Mutating a minibinder against a DUF458 domain-containing protein

The target is a DUF458 domain-containing protein, or possibly one domain of it, and the binder is a 76-residue miniprotein. Every structure and binding outcome here is a computational prediction, and none comes from an assay.

Target sequence: MGTLLTLITMFFKRMHSSLEVDIVDYIKAYLIEFPEVEIMIGCDSQNYADKTIYATVVALYKKGKGAHLLYKKWKTPREYTRSTRLLTEVWNAIETAELMRQHQLPKPIWIDIDLNPDQRYKSNEVFRQAVGMVEGMGYKVRYKTMDPMITYAADYLIKV

Starting design: MLVRAEFRVDGERRTQEIPVPDEPFLARALFLFGRRLVDRPPTELVTSRAEAARALAELGVELVSVRILRRYRRDR

In silico complex, binder last:
């Protein structure tokens, strides 16, 4: 039984390009030219037929100027446990941040999750655990009521 | 699933409740959370509990116990 963790951590694509890049090498080069860049990571997933599609997006953000986006998208057999699917997308963002920490890249200022703190929503059953996962690994979390913009980019990339 | 993991670092026990997406992620989660107790970046891919325990021990982090507290229910 393969793990989803081994499939998401090394190669990303630039938005509007089919070429894969080693995300660590790419970010190192980008930071030489633009050392002011802040890093944000977002994630999303969607079930489609017998598959689950995941996306992780790394945003290289220049304050007041916009973001340069890198993404990874992949498929697994359909995940029928919603909590597992939602926590898996958060986990993939954490693994990406941990890969960056391994290579001494700057800490992401946000890990974006598209989960609502309101206890009346279905996603609340997993919200506390997602926040605990992100914060337990030492990262800051931005969730639905805080406008987690990178999750919206991930959602778009899943659908195209 | 929610997991209670007990680590030992410098003779002191440290207990954490770790959210894990599902069983296949458990070994990696134990490794990453245990490794944060000594603030070292991850250096290897860990896919089994034996690998996690060994890799943590090399860093001075003993994995003492693991207990699954709760599992998520399937949506169907």

The starting design lays its first helix across a mostly helical surface. Binder residues Phe25, Arg28, Ala29 and Leu32 gather around the target's Trp91, while Phe33 covers the target's Met133 and Met137. Binder Arg28, Arg36 and Asp39 form salt bridges with target Glu95, Glu98 and Arg101, respectively. The binder's Pro19, Pro21 and Tyr72 cover a neighboring patch that includes the target's Leu87 and Gln129.

Each variant is built on the best design so far, called the template, and compared with it. Mutations are always in the binder, and any residue numbered above 76 belongs to the target.

1. With R40G, L59V and R74S present, the binder's hold on the target is predicted to stay about the same. Gly40 keeps the loop's backbone hydrogen bond to Arg101, which needs no side chain, and position 59 makes no steady contact. Ser74 only grazes Tyr80, where arginine rested, and Asp39 loses its salt bridge. These outer contacts seem dispensable, and the template is unchanged.

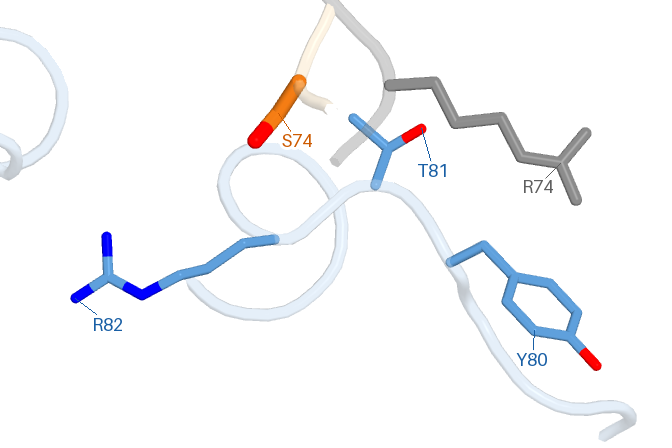
R74S beside target Tyr80, Thr81 and Arg82, with the old side chain gray, the new one orange and target residues blue. Dashes in these pictures mark polar contacts in a single prediction; the description keeps to bonds found in a majority of the models.

2. Next come D22S, D39E and L45A, and the predicted call is much weaker binding. Ser22 escapes the like charge of Glu79 but nearly lets go of Thr84, while Glu39 fails to keep the bridge to Arg101. Position 45 has no steady contact either way. Variant 1 loses the same bridge harmlessly, so the contacts leave this drop largely unexplained.

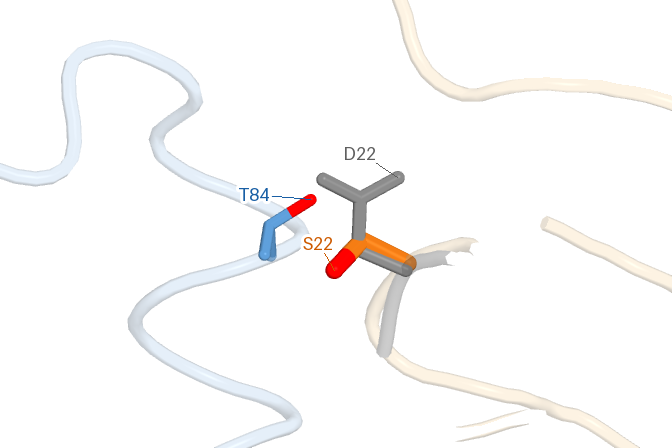
D22S with target Thr84.

3. The R28Y and F33M mutant shows sharply diminished binding in the model. No reliable pose emerges. Tyrosine cannot reproduce Arg28's salt bridge to Glu95, and flexible methionine replaces a flat ring lying against Met133, Gly136 and Met137. Either change in the first helix could be responsible.

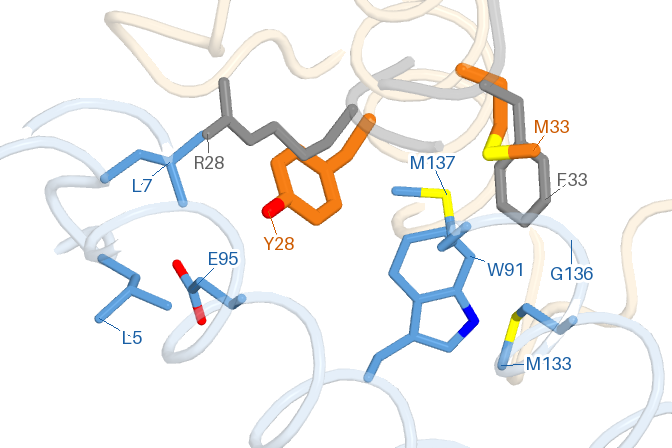
R28Y and F33M with target Trp91, Glu95, Met133 and Met137.

4. Given P21D, L32I and R40Y, the predicted grip loosens drastically. The binder finds no convincing placement. Pro21 sits in a loop against Leu87, Trp91 and Met133, greasy surroundings that probably suit a carboxylate poorly. Leu32's fit against Trp91 and Met137 may also suffer, and position 40 gains a bulky ring.

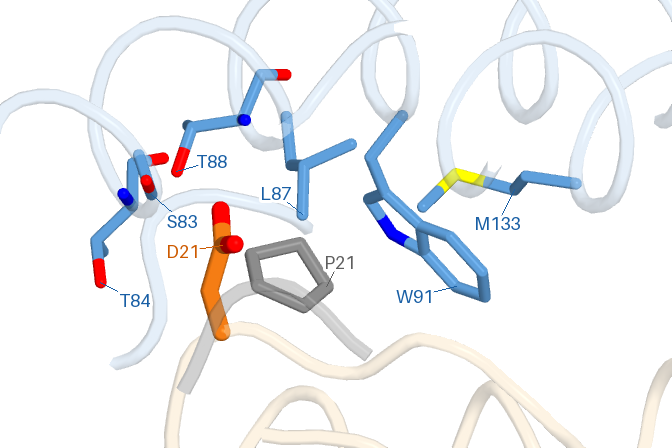
P21D laid onto the template's pose, near target Thr84, Leu87, Trp91 and Met133.

5. For L32I with Y72T, the forecast is a large loss of binding. The resulting complex is too uncertain to read. Isoleucine branches nearer the backbone than leucine and is less comfortable in a helix. Threonine is probably too short to replace Tyr72, which reaches from its loop to Ser83 and Leu87 and hydrogen bonds to Gln129.

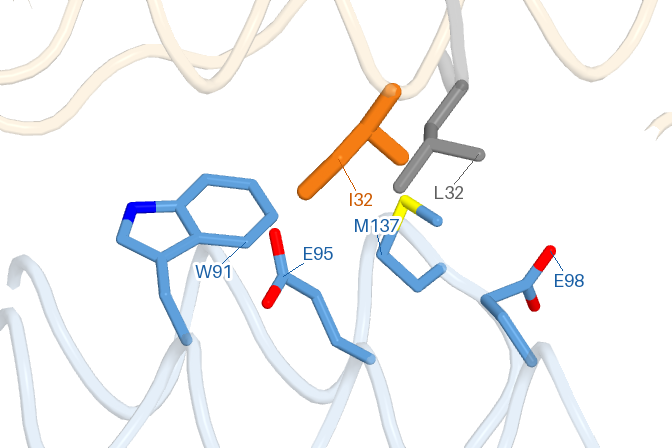
L32I with target Trp91, Glu95, Glu98 and Met137.

6. Combining F33G, P42Q and R76W diminishes predicted binding. Glycine gives up Phe33's cover of the target methionines, and Gln42 drops proline's contacts with Glu98 and Gln102. Trp76 finds Tyr80 at the edge of the site, which apparently does not make up for the lost packing.

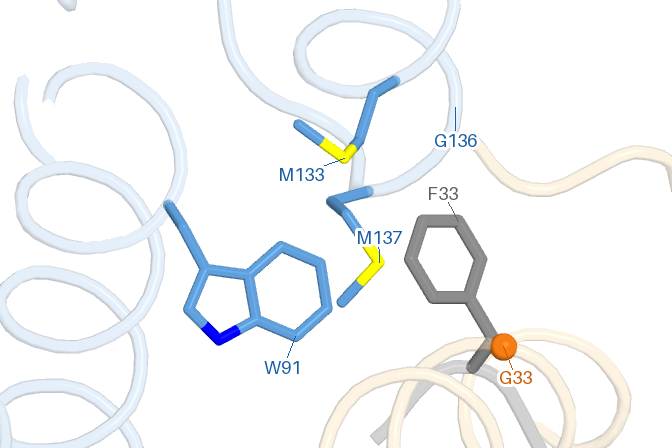
F33G with target Trp91, Met133, Gly136 and Met137.

7. Once P21V and R73H are in, the hold is expected to slacken greatly. The model settles on no trustworthy arrangement. Arg73 only brushes Thr81, so suspicion falls on Pro21. Valine is also nonpolar, but it lacks the ring that restrains the loop's backbone.

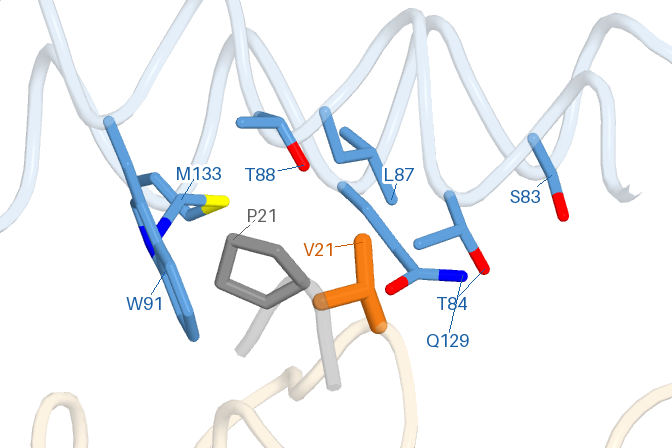
P21V with target Thr84, Leu87, Trp91 and Met133.

8. The predicted verdict on P19Q and P21I is far poorer binding. No dependable complex forms. Pro19, in the second strand, normally rests on Gln129 and Met133. Replacing both prolines may free a stretch of backbone that needs to stay fixed.

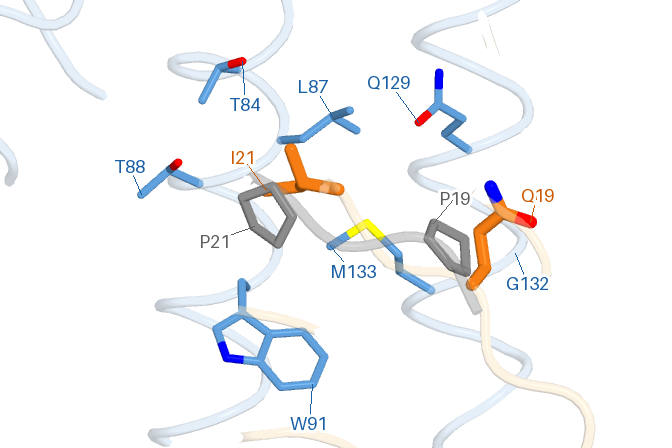
P21I and P19Q with target Leu87, Trp91, Gln129 and Met133.

9. In the P19I and P41V mutant, modelled binding falls steeply. Ile19 keeps proline's partners, and Val41 adds Gln102 to its contact with Arg101. Binder Arg35 gains a hydrogen bond to Gln102, while Leu32 leaves Met137 and Pro42 leaves Gln102. These modest trades do not account for so large a fall.

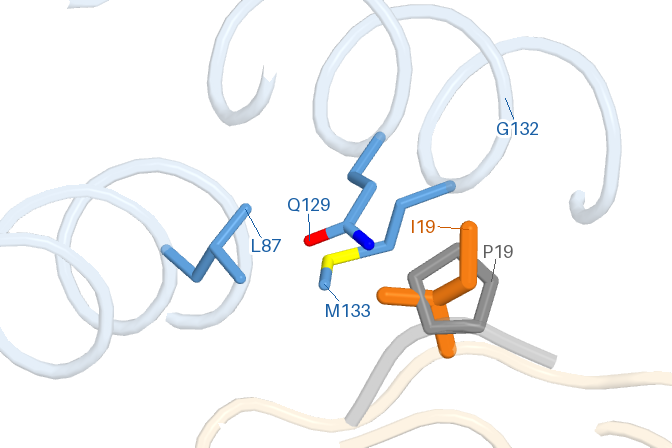
P19I with target Leu87, Gln129 and Met133.

10. With P21A, P24K and R28H aboard, the binder's grip is predicted to weaken severely. Its position becomes uncertain. Pro24, in the first helix, has no steady target contact to lose. Alanine offers less surface and rigidity than Pro21, however, and short, mostly neutral histidine is an unlikely partner for Glu95.

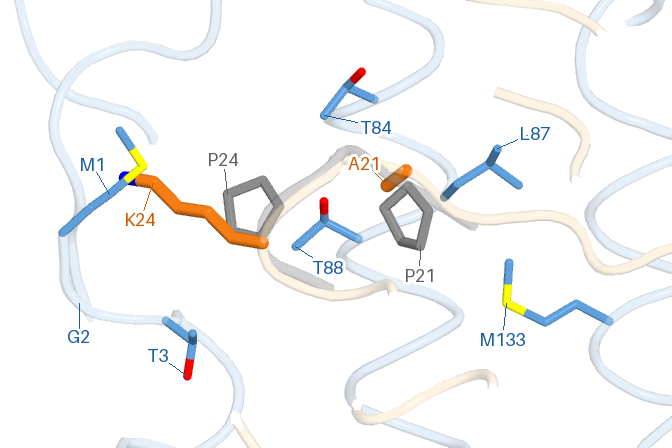
P21A and P24K laid onto the template's pose, with target Thr3, Thr84, Leu87 and Thr88.

11. On D22W with R73T, the computed call is reduced binding. Trp22 removes the like charge near Glu79 and spreads over Thr84 and Thr88, while position 73 still just skims Thr81. Despite other new contacts, Pro21 loses Met133 and Asp75 loses its hydrogen bond to Arg82's backbone. The large ring may nudge the binder out of place.

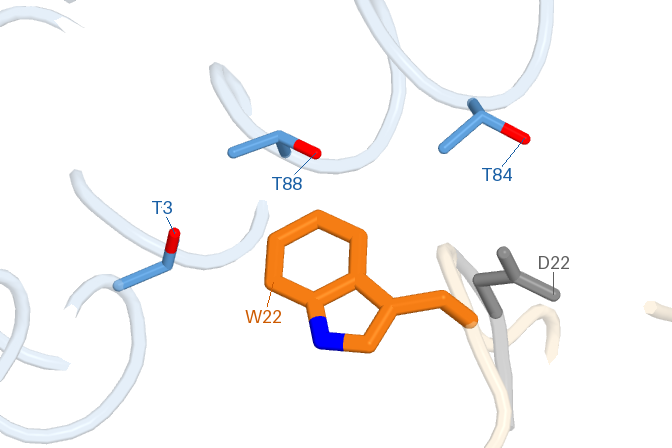
D22W with target Thr3, Thr84 and Thr88.

12. Mutations P19D, Y72F and R74V leave predicted binding greatly diminished. There is no credible pose to inspect. Aspartate would bring charge next to Met133, phenylalanine lacks the hydroxyl that can bond to Gln129, and valine shortens the side chain that meets Tyr80. Their effects cannot be separated.

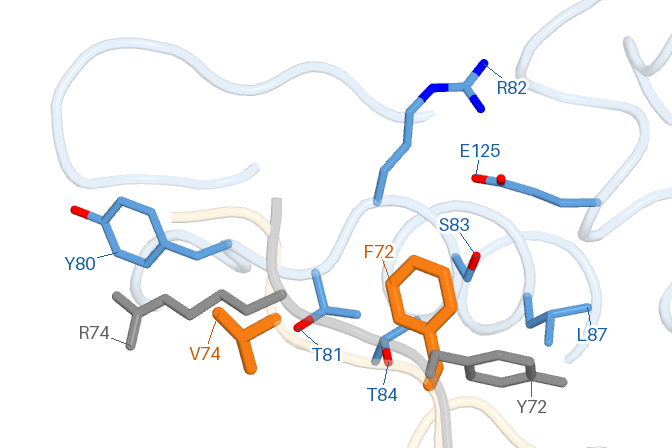
Y72F and R74V laid onto the template's pose, near target Tyr80, Ser83 and Leu87.

13. If R36L, R40E and D75L are present, the expected hold is far looser. The model cannot place the binder with any certainty. Leucine can supply neither Arg36's salt bridge to Glu98 nor its hydrogen bond to Met137's backbone. Position 40 reverses its charge, and Leu75 removes a polar side chain beside Arg82.

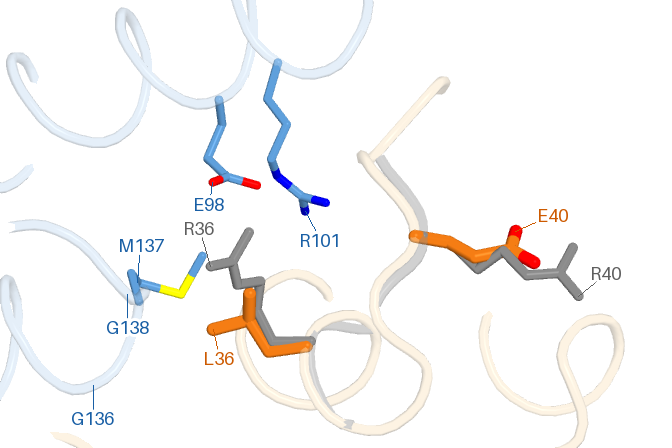
R36L and R40E laid onto the template's pose, near target Glu98, Arg101 and Met137.

14. For F25V and R74V, the prediction is stronger binding. Val25 keeps Trp91 but gives up the target's Leu4 and Thr88, and Val74 trades Tyr80 for a light touch on Thr81. The binder shifts: Pro19 gains Leu87 and a backbone hydrogen bond to Trp91, and binder Leu2 reaches Gln129. Pro21 loses Trp91, Met133 and its bond to Thr84. Less bulk at 25 may permit this seating, though neither mutation is tested alone. Both enter the template.

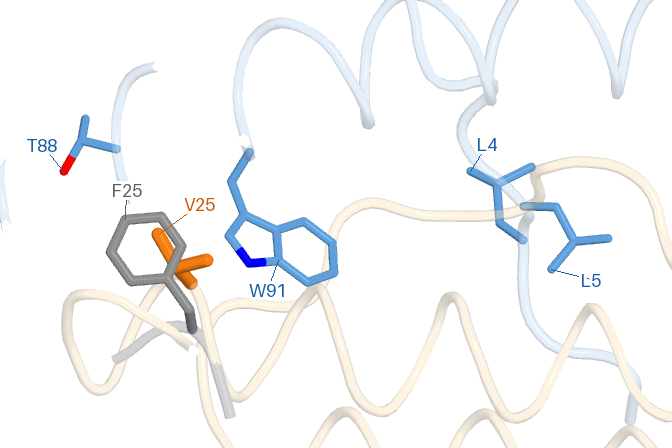
F25V with target Leu4, Leu5, Thr88 and Trp91.

15. The A29E and R76G mutant has much weaker computed binding. No clear docking survives. Arg76 has no steady contact, but Ala29 faces Trp91 from the first helix. Glutamate there would probably crowd the ring and bring negative charge toward Glu95.

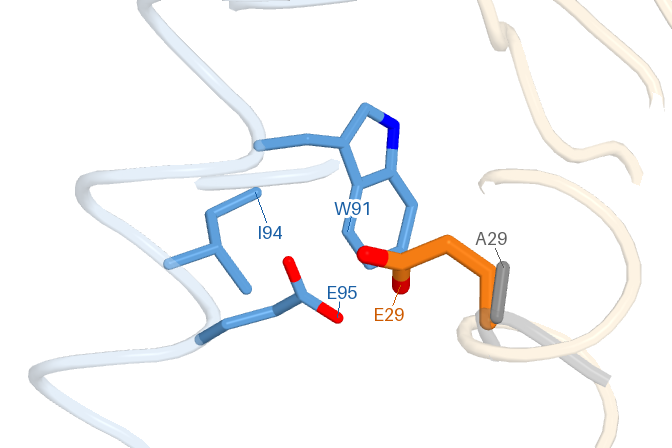
A29E laid onto the template's pose, with target Trp91, Ile94 and Glu95.

16. With A29S and E58Q in place, the modelled hold loosens markedly. Position 58, in the second helix, stays off the interface, and Ser29 still meets Trp91. Yet Pro19 and binder Leu2 lose the contacts gained in variant 14, while Pro21 regains older ones. Even a small polar group at 29 may disfavor the newer seating.

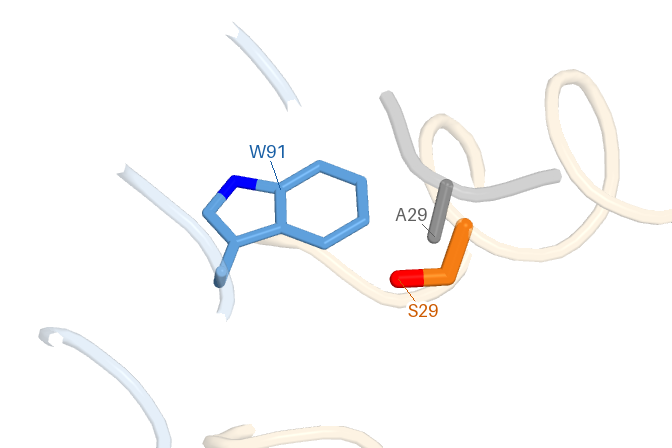
A29S with target Trp91.

17. The call on E44K, L45I and R73M is enhanced predicted binding. Ile45 settles against the target's Leu7, whereas leucine only skimmed the target's Thr6 and Ile8. Lys44 makes no steady contact, and Met73 brushes Thr81 and Ser83. Tyr72 gains packing against Gln129, while Arg28 loses some against Glu95. The new nonpolar contact plausibly helps, but credit cannot be assigned. All three join the template.

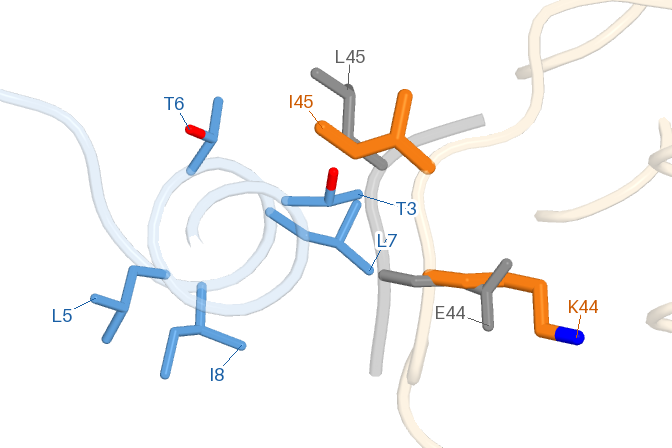
L45I and E44K with target Thr6, Leu7 and Ile8.

18. Mutations I18Q, R28K and I45L cut predicted binding deeply. Gln18, in the second strand, abandons isoleucine's contact with Trp91. Lys28 lies against that ring without bridging to Glu95, and Leu45 meets the target's Ile8 instead of Leu7. The binder moves and Pro19's bond to Trp91 disappears, suggesting that positive charge at 28 is not enough to keep this pose.

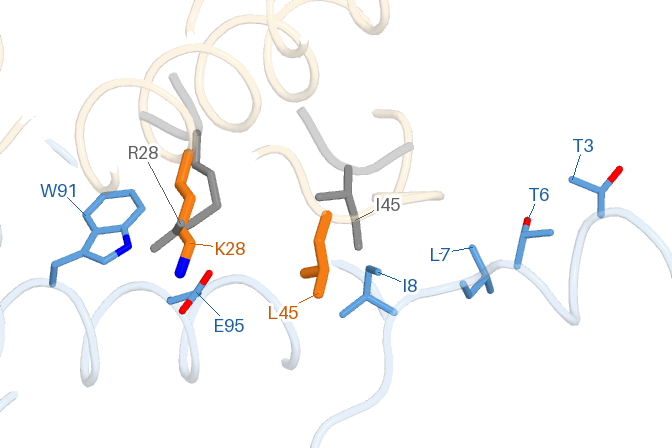
I45L and R28K with target Leu7, Ile8, Trp91 and Glu95.

19. With P21W and V74Q added, the grip is predicted to be far weaker. Trp21 keeps Thr84 and Leu87 and adds Thr88, while Gln74 only grazes Thr81 and Lys122. Tyr72 comes away from Ser83 and Leu87, perhaps displaced by the bulkier residue on their shared patch.

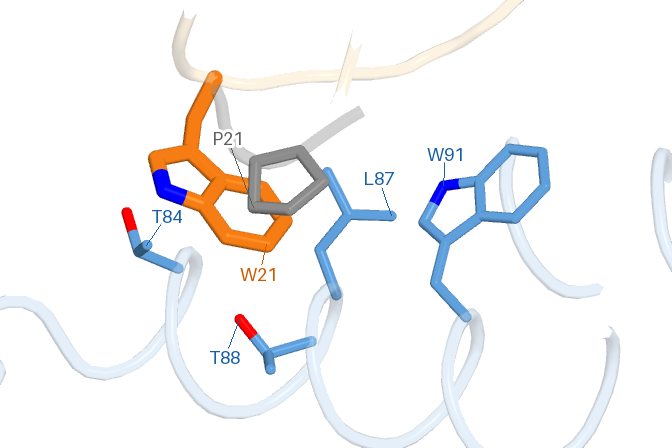
P21W with target Thr84, Leu87, Thr88 and Trp91.

The best design overall is variant 17, which carries F25V, E44K, L45I, R73M and R74V. It is predicted to bind better than the start, with a confidently modelled interface.

Final design: MLVRAEFRVDGERRTQEIPVPDEPVLARALFLFGRRLVDRPPTKIVTSRAEAARALAELGVELVSVRILRRYMVDR

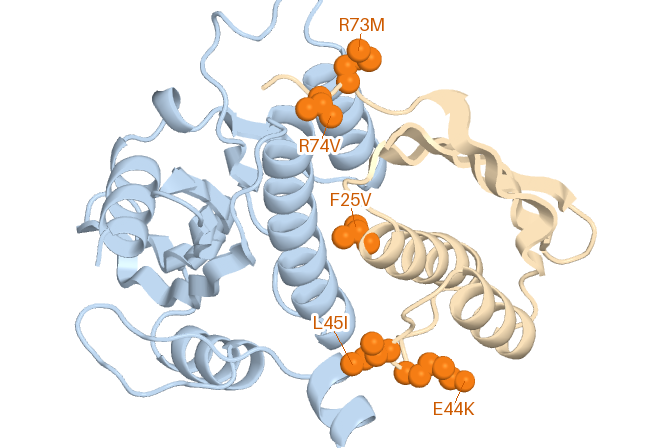
The final complex, with the target pale blue, the binder pale orange and side chains that differ from the start as orange spheres.

The predictions favor a close nonpolar fit around the target's Trp91, supplied by binder Ile18, Val20, Val25, Ala29 and Phe33, with Phe33 also covering Met133 and Met137. They favor prolines at 19 and 21 against Leu87, and Tyr72 for both packing and a hydrogen bond to Gln129. Around this center, binder Arg28, Arg36 and Arg70 pair with target Glu95, Glu98 and Glu125, while Ile45 reaches the target's Leu7. Outer positions 73 and 74 appear more forgiving.

Because mutations always come in groups, individual preferences remain inferences. The modelled results argue against polar residues at 29, replacing the prolines at 19 or 21, and giving up Arg28, Leu32, Phe33, Arg36 or Tyr72. They also discourage adding bulk simply to touch more of the target: this surface appears to favor compact side chains that let the binder settle around Trp91.